# Fitting a minibinder to the strand edge of an enoyl-CoA hydratase family protein

The surface covered by this 82-residue minibinder ran along a beta strand of its target, an enoyl-CoA hydratase/isomerase family protein, and spread onto the largely nonpolar helices and loops on either side.

Target sequence: MCEALTAHPAVTIARVQGRAVGAGVGLALACDLRVGADTATFRLPELALGVPPAWGGLLPRLISEVGVARVRELILTARVFDAQEALGLSVLQRVVPQEELDDAVMAWAKPVLRRSAAALRVTKAMLNSLTAATRLADTSVFDPELLAAILTQQRAG

Starting binder: GPDRDPPSIDVRGYDDDNGRPVPVVLDFNGPYNLEFESETYDPATDTTTIELVAFDEDDDDDDRWRITIEVRPDDIRARTER

The two are predicted to dock like this:
């Protein structure tokens, strides 16, 4: 999910002035750079709505950015978290007053505009590849369903 | 008075003099839940279309909006429809 956005050759910036909820958090995380207003809030509400957070590639990405221990707490409780907590979790890379959001975006955009497009494209592909390889290396430790499947296969009939 | 503004994902870019696709900004507005619906690739147009449904979890689902994000190698576009 959102793989085309993650892999896009352009540098992408999520500008979060209000709320990012459910797949909205995942969509923001598909962006390379993420800045929010100091009043921004976030929530992963799926369990409170009675459904699993079945957004596929966005959940592994959240775990990669934040760490599984904190992700468990956010998903299981479905609690709201604010911009400062999002900053501490690396869900956001910057937090500014709302009236400074455009300045913060420009502060990122200006140096990026001065980079070689080819170097940016290759560098983003390298970063994505290294991140994907890290997730592949960790999937066996995060997948208790594999253990359940193995136990089912070993069940004596 | 007017009702709440519909949710939006606004996309804008800062093109350089060579038309390179450099920073694309996605603006997140409104207090809406987003639910992923689909991501489909069309090889004829080299376009990936991401469909999301926006709704307010505090309402009885009276208002639902479709957000469509189209991703091409040289362009990202978004629109919101009822």
């Amino acid at each position: 999910m959102c793989e085309a956005l993650t892999a896009h050759p352009a540098v992408t910036i999520a500008r979060v002035q209000g709320r990012a909820v459910g797949a909205g958090v995942g969509l923001a995380l598909a962006c390379d750079l993420r800045v929010g207003a100091d009043t921004a809030t976030f929530r992963l509400p799926e369990l409170a709505l009675g459904v699993p957070p079945a957004w596929g590639g966005l959940l592994p990405r959240l775990i990669s950015e934040v760490g599984v221990a904190r992700v468990r707490e956010l998903i299981l409780t479905a609690r709201v978290f604010d911009a400062q907590e999002a900053l501490g979790l690396s869900v956001l890379q910057r937090v500014v007053p709302q009236e400074e959001l455009d300045d913060a975006v420009m502060a990122w955009a200006k140096p990026v505009l001065r980079r070689s497009a080819a170097a940016l494209r290759v560098t983003k592909a390298m970063l994505n590849s290294l991140t994907a390889a890290t997730r592949l290396a960790d999937t066996s430790v995060f997948d208790p369903e594999l253990l359940a499947a193995i136990l089912t296969q070993q069940r004596a009939g | 008075g007017p009702d709440r503004d519909p949710p939006s994902i606004d996309v804008r870019g800062y093109d350089d003099d060579n038309g390179r696709p450099v920073p694309v900004v996605l603006d997140f507005n409104g207090p809406y839940n987003l639910e992923f619906e689909s991501e489909t690739y069309d090889p004829a147009t080299d376009t990936t279309t991401i469909e999301l449904v926006a709704f307010d979890e505090d309402d009885d689902d009276d208002d639902r909006w479709r957000i469509t994000i189209e991703v091409r190698p040289d362009d990202i576009r978004a629109r919101t429809e009822r």

The binder's second strand formed backbone hydrogen bonds with the target's Val11, Ile13 and Arg15, and its third strand did so with the target's Val21 and Ala23. Each trial changed the best design so far, called the parent. All structures and outcomes here were computed from models of the interface, not measured.

## The rim and the third strand

Trial 1 combined N33D and V71I, and predicted affinity stayed about level. Asp33 kept its contact with the target's Val21 and added a salt bridge to its Arg19, while Ile71 traded target His8 for Leu5. Two hydrogen bonds disappeared elsewhere, possibly offsetting the gain. Neither change was kept.

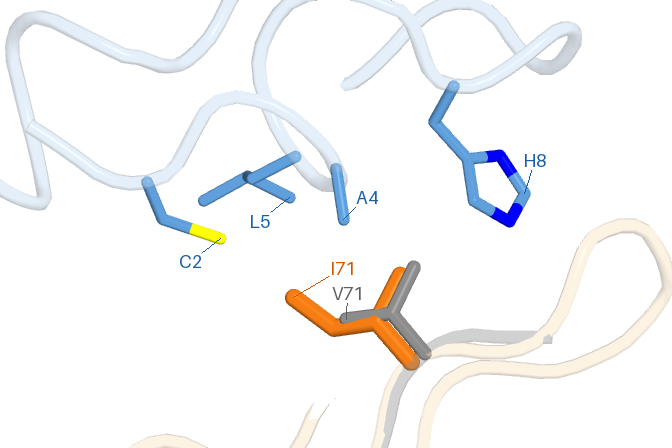
V71I beside target Cys2, Ala4, Leu5 and His8, with the old side chain gray, the new one orange and target residues blue. In every panel, a dashed line is a polar contact in that particular model; the description keeps to bonds found in a majority of the models.

In trial 2, R20E was predicted to bind much like the parent, which stayed in place. The binder's loop arginine had rested against target Ala117, whereas glutamate found no lasting partner. Neither that contact nor the positive charge seemed to matter much.

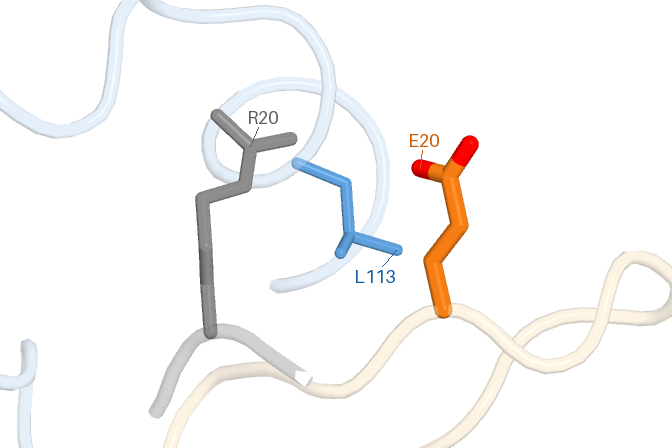
R20E with target Leu113, the old binder laid onto the new pose.

Trial 3 introduced L34D and E39M, with little expected effect on affinity. Asp34 lost leucine's packing against target Ala23 and Gly24 but preserved the backbone hydrogen bonds, which need no particular side chain. Met39 still touched target Cys2 but gave up glutamate's hydrogen bonds to the nearby backbone. The pair was dropped.

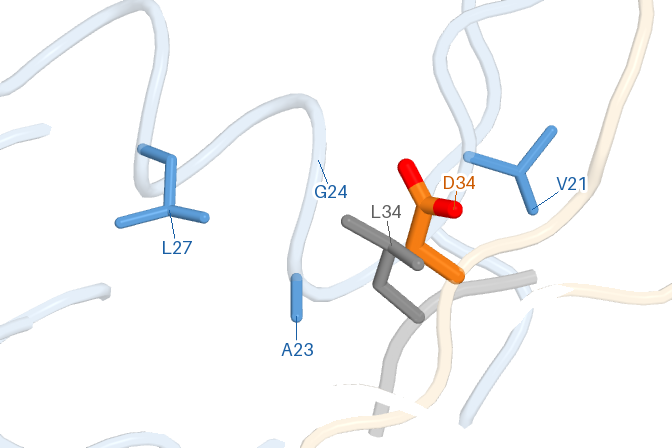
L34D among target Val21, Ala23, Gly24 and Leu27.

E39V and P73Y, in trial 4, left predicted binding essentially unchanged and were not adopted. Valine's side chain cannot form hydrogen bonds, and Val39 touched only the target's Met1. Tyr73 retained a backbone hydrogen bond to target His8 and added packing against the neighboring Pro9.

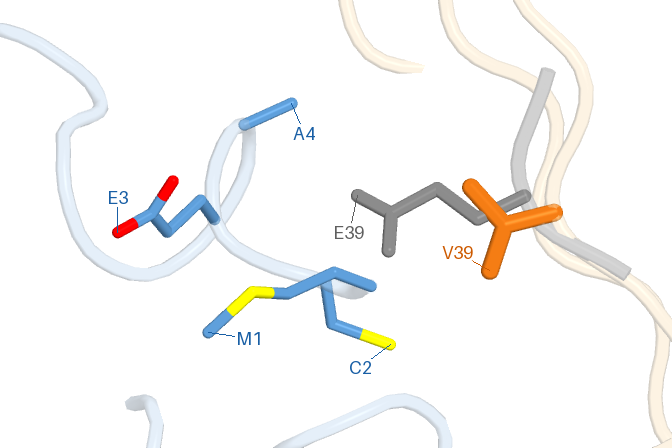
E39V next to target Met1, Cys2, Glu3 and Ala4.

## The second strand and its approach loop

Trial 5 tested F28A, and predicted affinity hardly moved. The binder's Phe28 had nestled among target Ala14, Val16, Gly24, Leu27 and Ala28, while alanine only grazed target Arg15 and Gln17. Removing a well-packed ring usually carries a cost, and the contacts did not explain this tolerance. The parent kept phenylalanine.

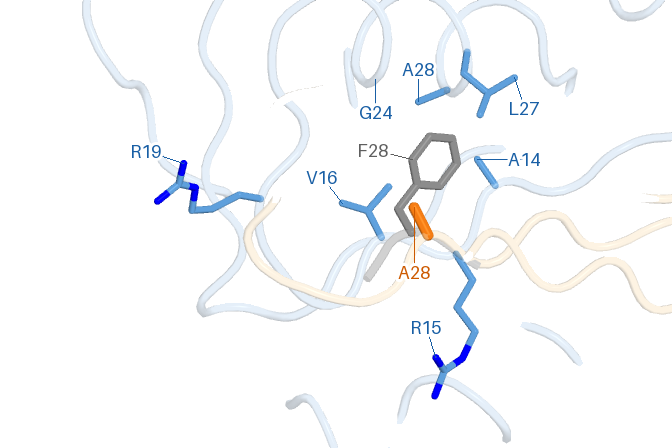
F28A with target Ala14, Arg15, Val16, Arg19, Gly24, Leu27 and Ala28.

With P21Y, trial 6 was predicted neither to boost nor to diminish binding. The binder's loop proline had skimmed target Pro9 and Ala10, and tyrosine merely brushed the latter. The larger ring found nothing to settle against and was not retained.

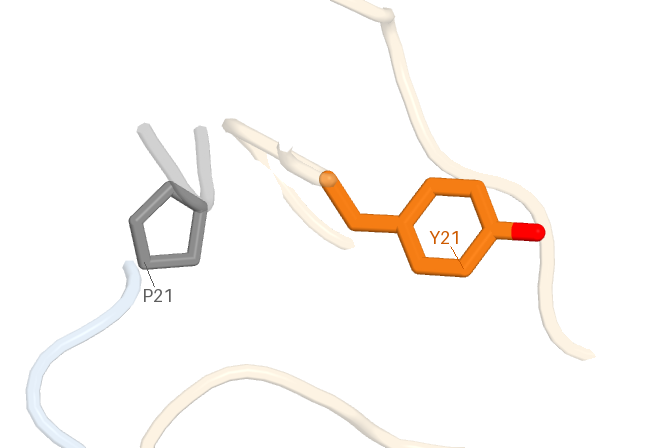
P21Y, the old binder laid onto the new pose, with no target residue close enough to draw.

## The target's N-terminus and outer helices

Trial 7 paired F36L with D74F and gave a similar predicted affinity, so the parent stood. Leu36 lay against the target's Met1 as phenylalanine had, suggesting that this contact did not require an aromatic ring. Phe74, like the aspartate before it, scarcely reached target His8.

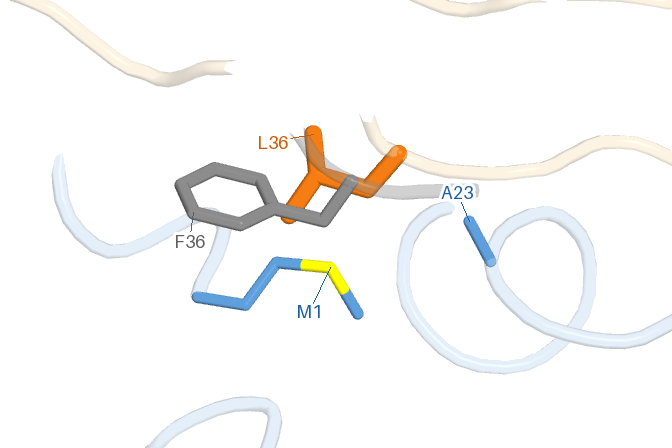
F36L beside target Met1 and Ala23.

R20D and E35R followed in trial 8, without an appreciable shift in predicted binding. Asp20 lost the contact with target Ala117, as glutamate had earlier. Binder position 35 only skimmed target Ala23 with either charge. Both reversals lay at the fringe of the interface, and neither went forward.

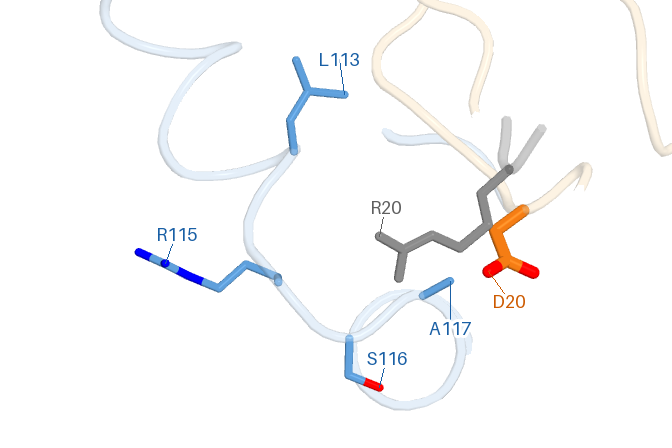
R20D near target Leu113, Arg115, Ser116 and Ala117.

In trial 9, V71N was expected to leave affinity about where it was. Asn71 packed against target Ala4 and Leu5 and hydrogen bonded to the former's backbone, but the binder's Glu39 and Pro73 each lost a hydrogen bond. It looked like an even exchange, and valine stayed.

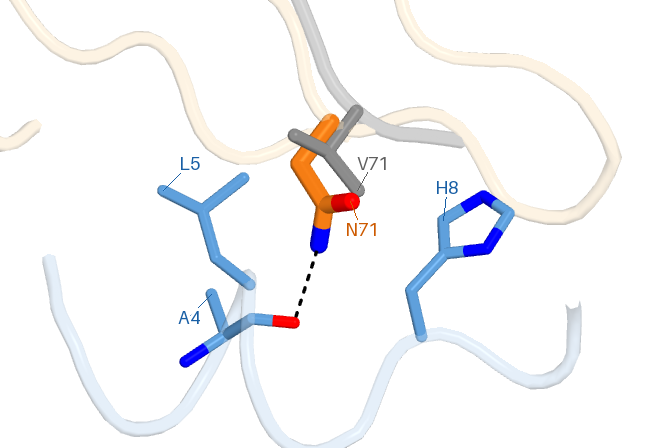
V71N with target Ala4, Leu5 and His8.

## The flanks of the paired strands

Trial 10, V25F with P31D, was predicted to bind about as well as the parent. Val25 had leaned on target Arg15, whereas phenylalanine reached target Ile13, Val105, Met106 and Ala109. That nonpolar patch suited a ring, but the binder's Tyr14 lost its own contact with target Ala109, and Asp31 lost proline's backbone hydrogen bond to target Arg19. Gains and losses may have cancelled, and the pair was set aside.

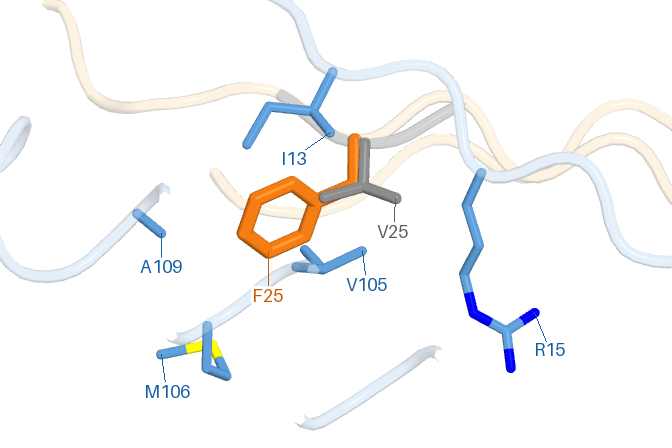
V25F among target Ile13, Arg15, Val105, Met106 and Ala109.

Trial 11 brought together N33Y and F36L, and predicted affinity was higher. Asn33 had touched only the target's Val21. Tyrosine extended across target Gly22, Pro45, Glu46 and Leu49 as well, and hydrogen bonded to that glutamate, a plausible fit for a broad ring with a polar tip. Leu36 kept target Met1 and added Trp55, while the binder's Glu57 gained a salt bridge to target Arg19.

F36L had made little difference alongside D74F, which pointed toward the tyrosine, but N33Y was never tested alone. The double change became the parent.

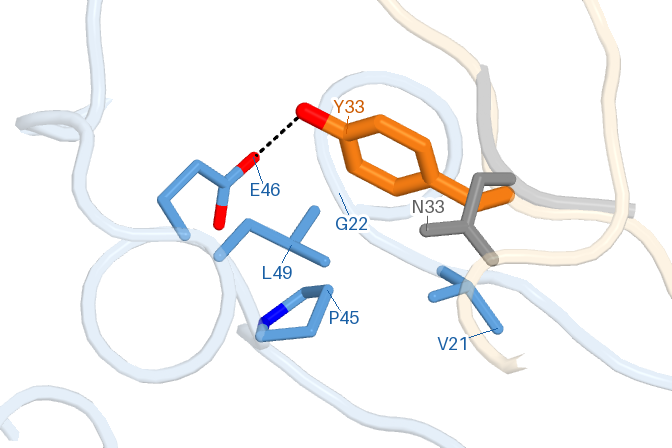
N33Y with target Val21, Gly22, Pro45, Glu46 and Leu49.

## The pocket beside target Leu27

I69V, in trial 12, had no clear effect on predicted affinity. One carbon shorter, valine lost isoleucine's steady contact with the target's Leu27, which suggested that this fifth-strand contact contributed little. Ile69 remained in the binder.

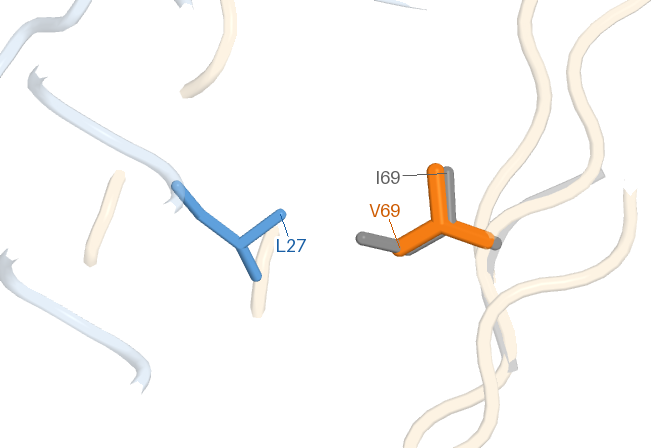
I69V beside target Leu27.

Trial 13 combined F28I and V71I, which together were predicted to boost binding. Ile28 kept the backbone pairing and the packing against target Val16, Leu27 and Ala28, exchanging target Ala14 and Gly24 for Ala20. Ile71 reached target Leu5 in addition to Ala4. Branched aliphatic side chains may have fitted these nonpolar surfaces more comfortably, though neither change was isolated. Both were carried forward.

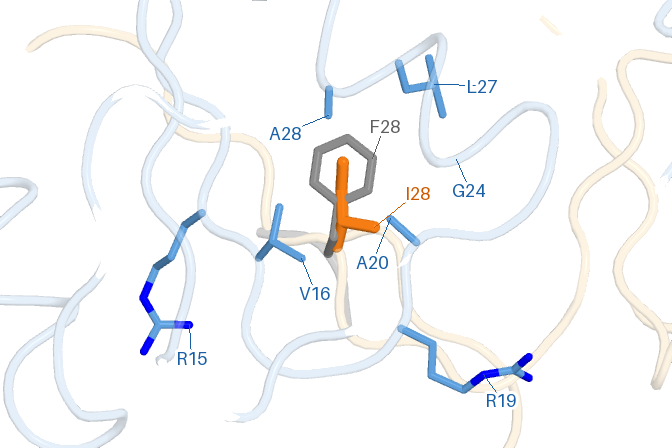
F28I among target Arg15, Val16, Arg19, Ala20, Gly24, Leu27 and Ala28.

With I28V and L34Y, trial 14 was predicted to bind far worse, and the parent was retained. Val28 held its backbone hydrogen bonds but lost its side-chain packing in the pocket. Tyr34 made the same contacts as leucine, including those with target Ala23 and Gly24.

An emptied pocket was a tempting explanation, yet alanine had been tolerated there in the starting design. Tyrosine may instead have been too bulky so near the target's backbone, or the changes may have interacted. The contacts did not settle it.

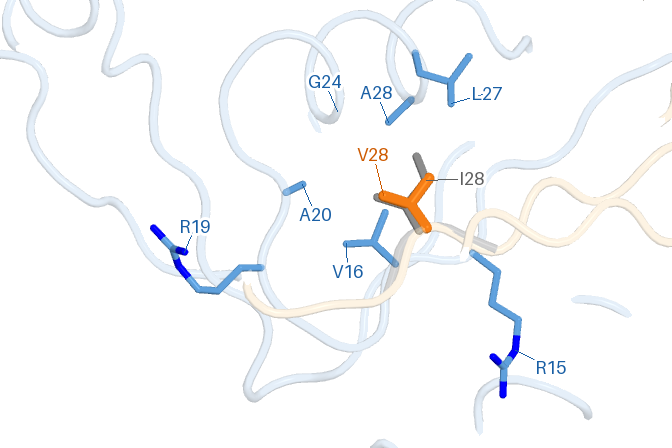
I28V among target Arg15, Val16, Arg19, Ala20, Gly24, Leu27 and Ala28.

## Along the strand pairing and across the sheet

Trial 15 made the single change P23L, which was expected to enhance affinity and entered the parent. Leucine touched the same target residues as proline: Val11, Ile13, Ala109 and Val112. Next door, however, the binder's Val22 gained a backbone hydrogen bond with target Val11, and its Val25 shifted from target Arg15 to Ile13. Proline constrains the backbone and lacks an amide hydrogen, so leucine probably let the strand pair more regularly while covering the same nonpolar patch.

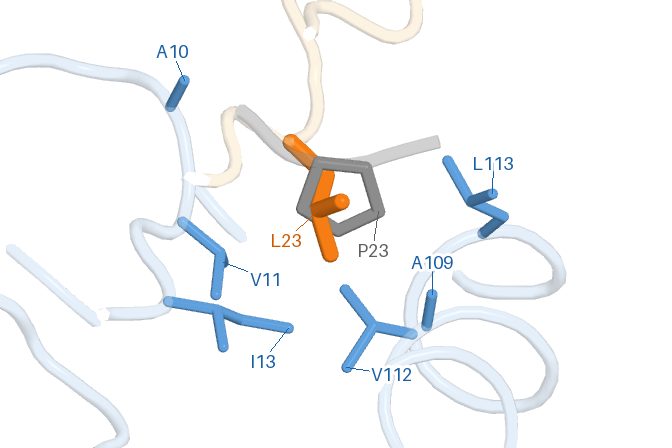
P23L with target Ala10, Val11, Ile13, Ala109, Val112 and Leu113.

In trial 16, V22L and I28F left predicted affinity close to the parent's and were not kept. Leu22 extended beyond target Leu113 to Ala117 and Leu120, and the restored Phe28 added target Ala14 and Val16. More contacts brought no evident benefit, and the result cautioned against assuming that isoleucine always outdid phenylalanine in this pocket.

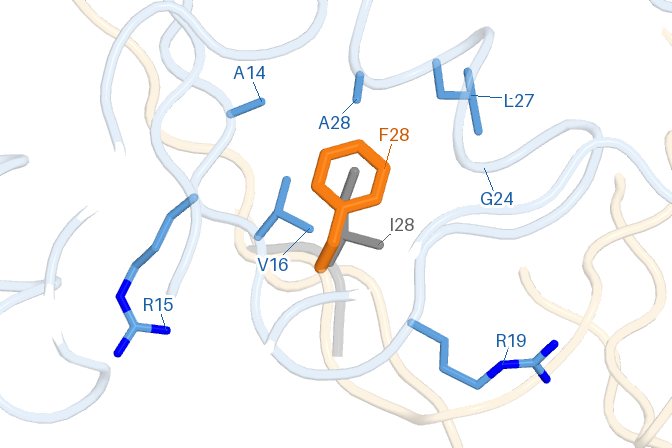
I28F with target Ala14, Arg15, Val16, Arg19, Gly24, Leu27 and Ala28.

V24I, in trial 17, was predicted to bind comparably, so valine stayed. Isoleucine added a contact with target Ala10 and preserved the backbone hydrogen bonds to target Val11 and Ile13. This position appeared to work mainly through its backbone, and both residues favor a strand.

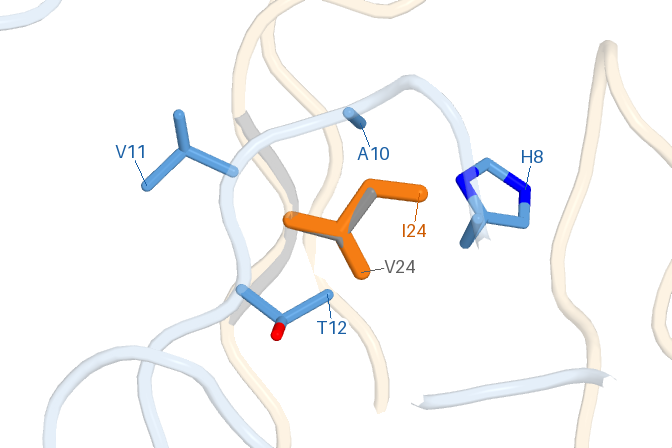
V24I near target His8, Ala10, Val11 and Thr12.

Trial 18 paired L52F with D75I, and expected affinity was little changed. Leu52 had only brushed target Ala23, while phenylalanine packed against both it and target Met1. Ile75 stayed as marginal to target His8 as aspartate had been. Elsewhere a backbone hydrogen bond appeared, but the binder's Asp27 and Tyr33 lost some packing, perhaps evening the balance. Neither change was adopted.

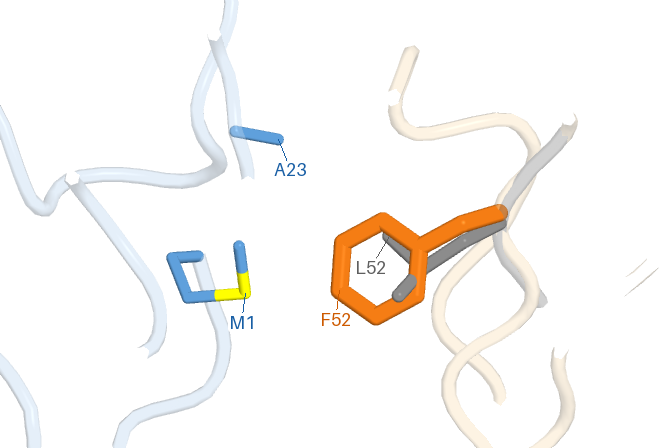
L52F beside target Met1 and Ala23.

## The whole interface

The best design came from trial 15. It carried P23L, F28I, N33Y, F36L and V71I, and was predicted to bind far better than the start, with a confidently modelled interface.

Final binder: GPDRDPPSIDVRGYDDDNGRPVLVVLDINGPYYLELESETYDPATDTTTIELVAFDEDDDDDDRWRITIEIRPDDIRARTER

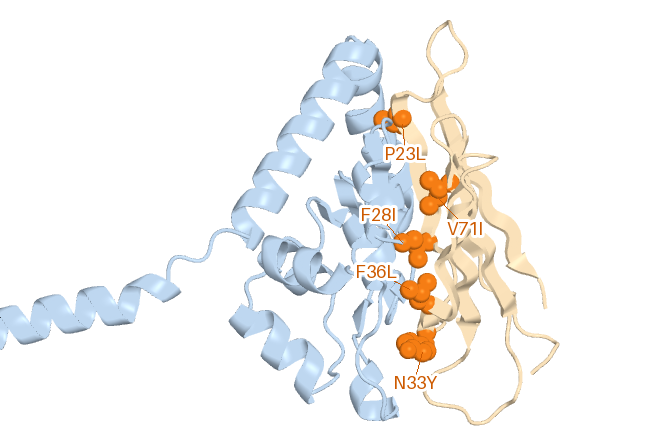
The final complex, with the target pale blue, the binder pale orange and side chains that differ from the start as orange spheres.

The predictions favored a binder anchored by backbone pairing, from its residues 22, 24, 26 and 28 to target Val11, Ile13 and Arg15, and from its Leu34 to target Val21 and Ala23. The clearest side-chain preference was leucine over proline at binder position 23, keeping nonpolar coverage without constraining the strand.

The other favored residues came in pairs. Tyr33 and Leu36 placed an aromatic ring against target Pro45 and Leu49 and an aliphatic chain against target Met1 and Trp55. Isoleucines at binder positions 28 and 71 met the nonpolar surfaces around target Leu27 and Leu5.

Charge reversals and extra bulk at the rim offered little predicted benefit. The combination to avoid was valine at binder position 28 with tyrosine at 34, where the models favored keeping isoleucine and leucine.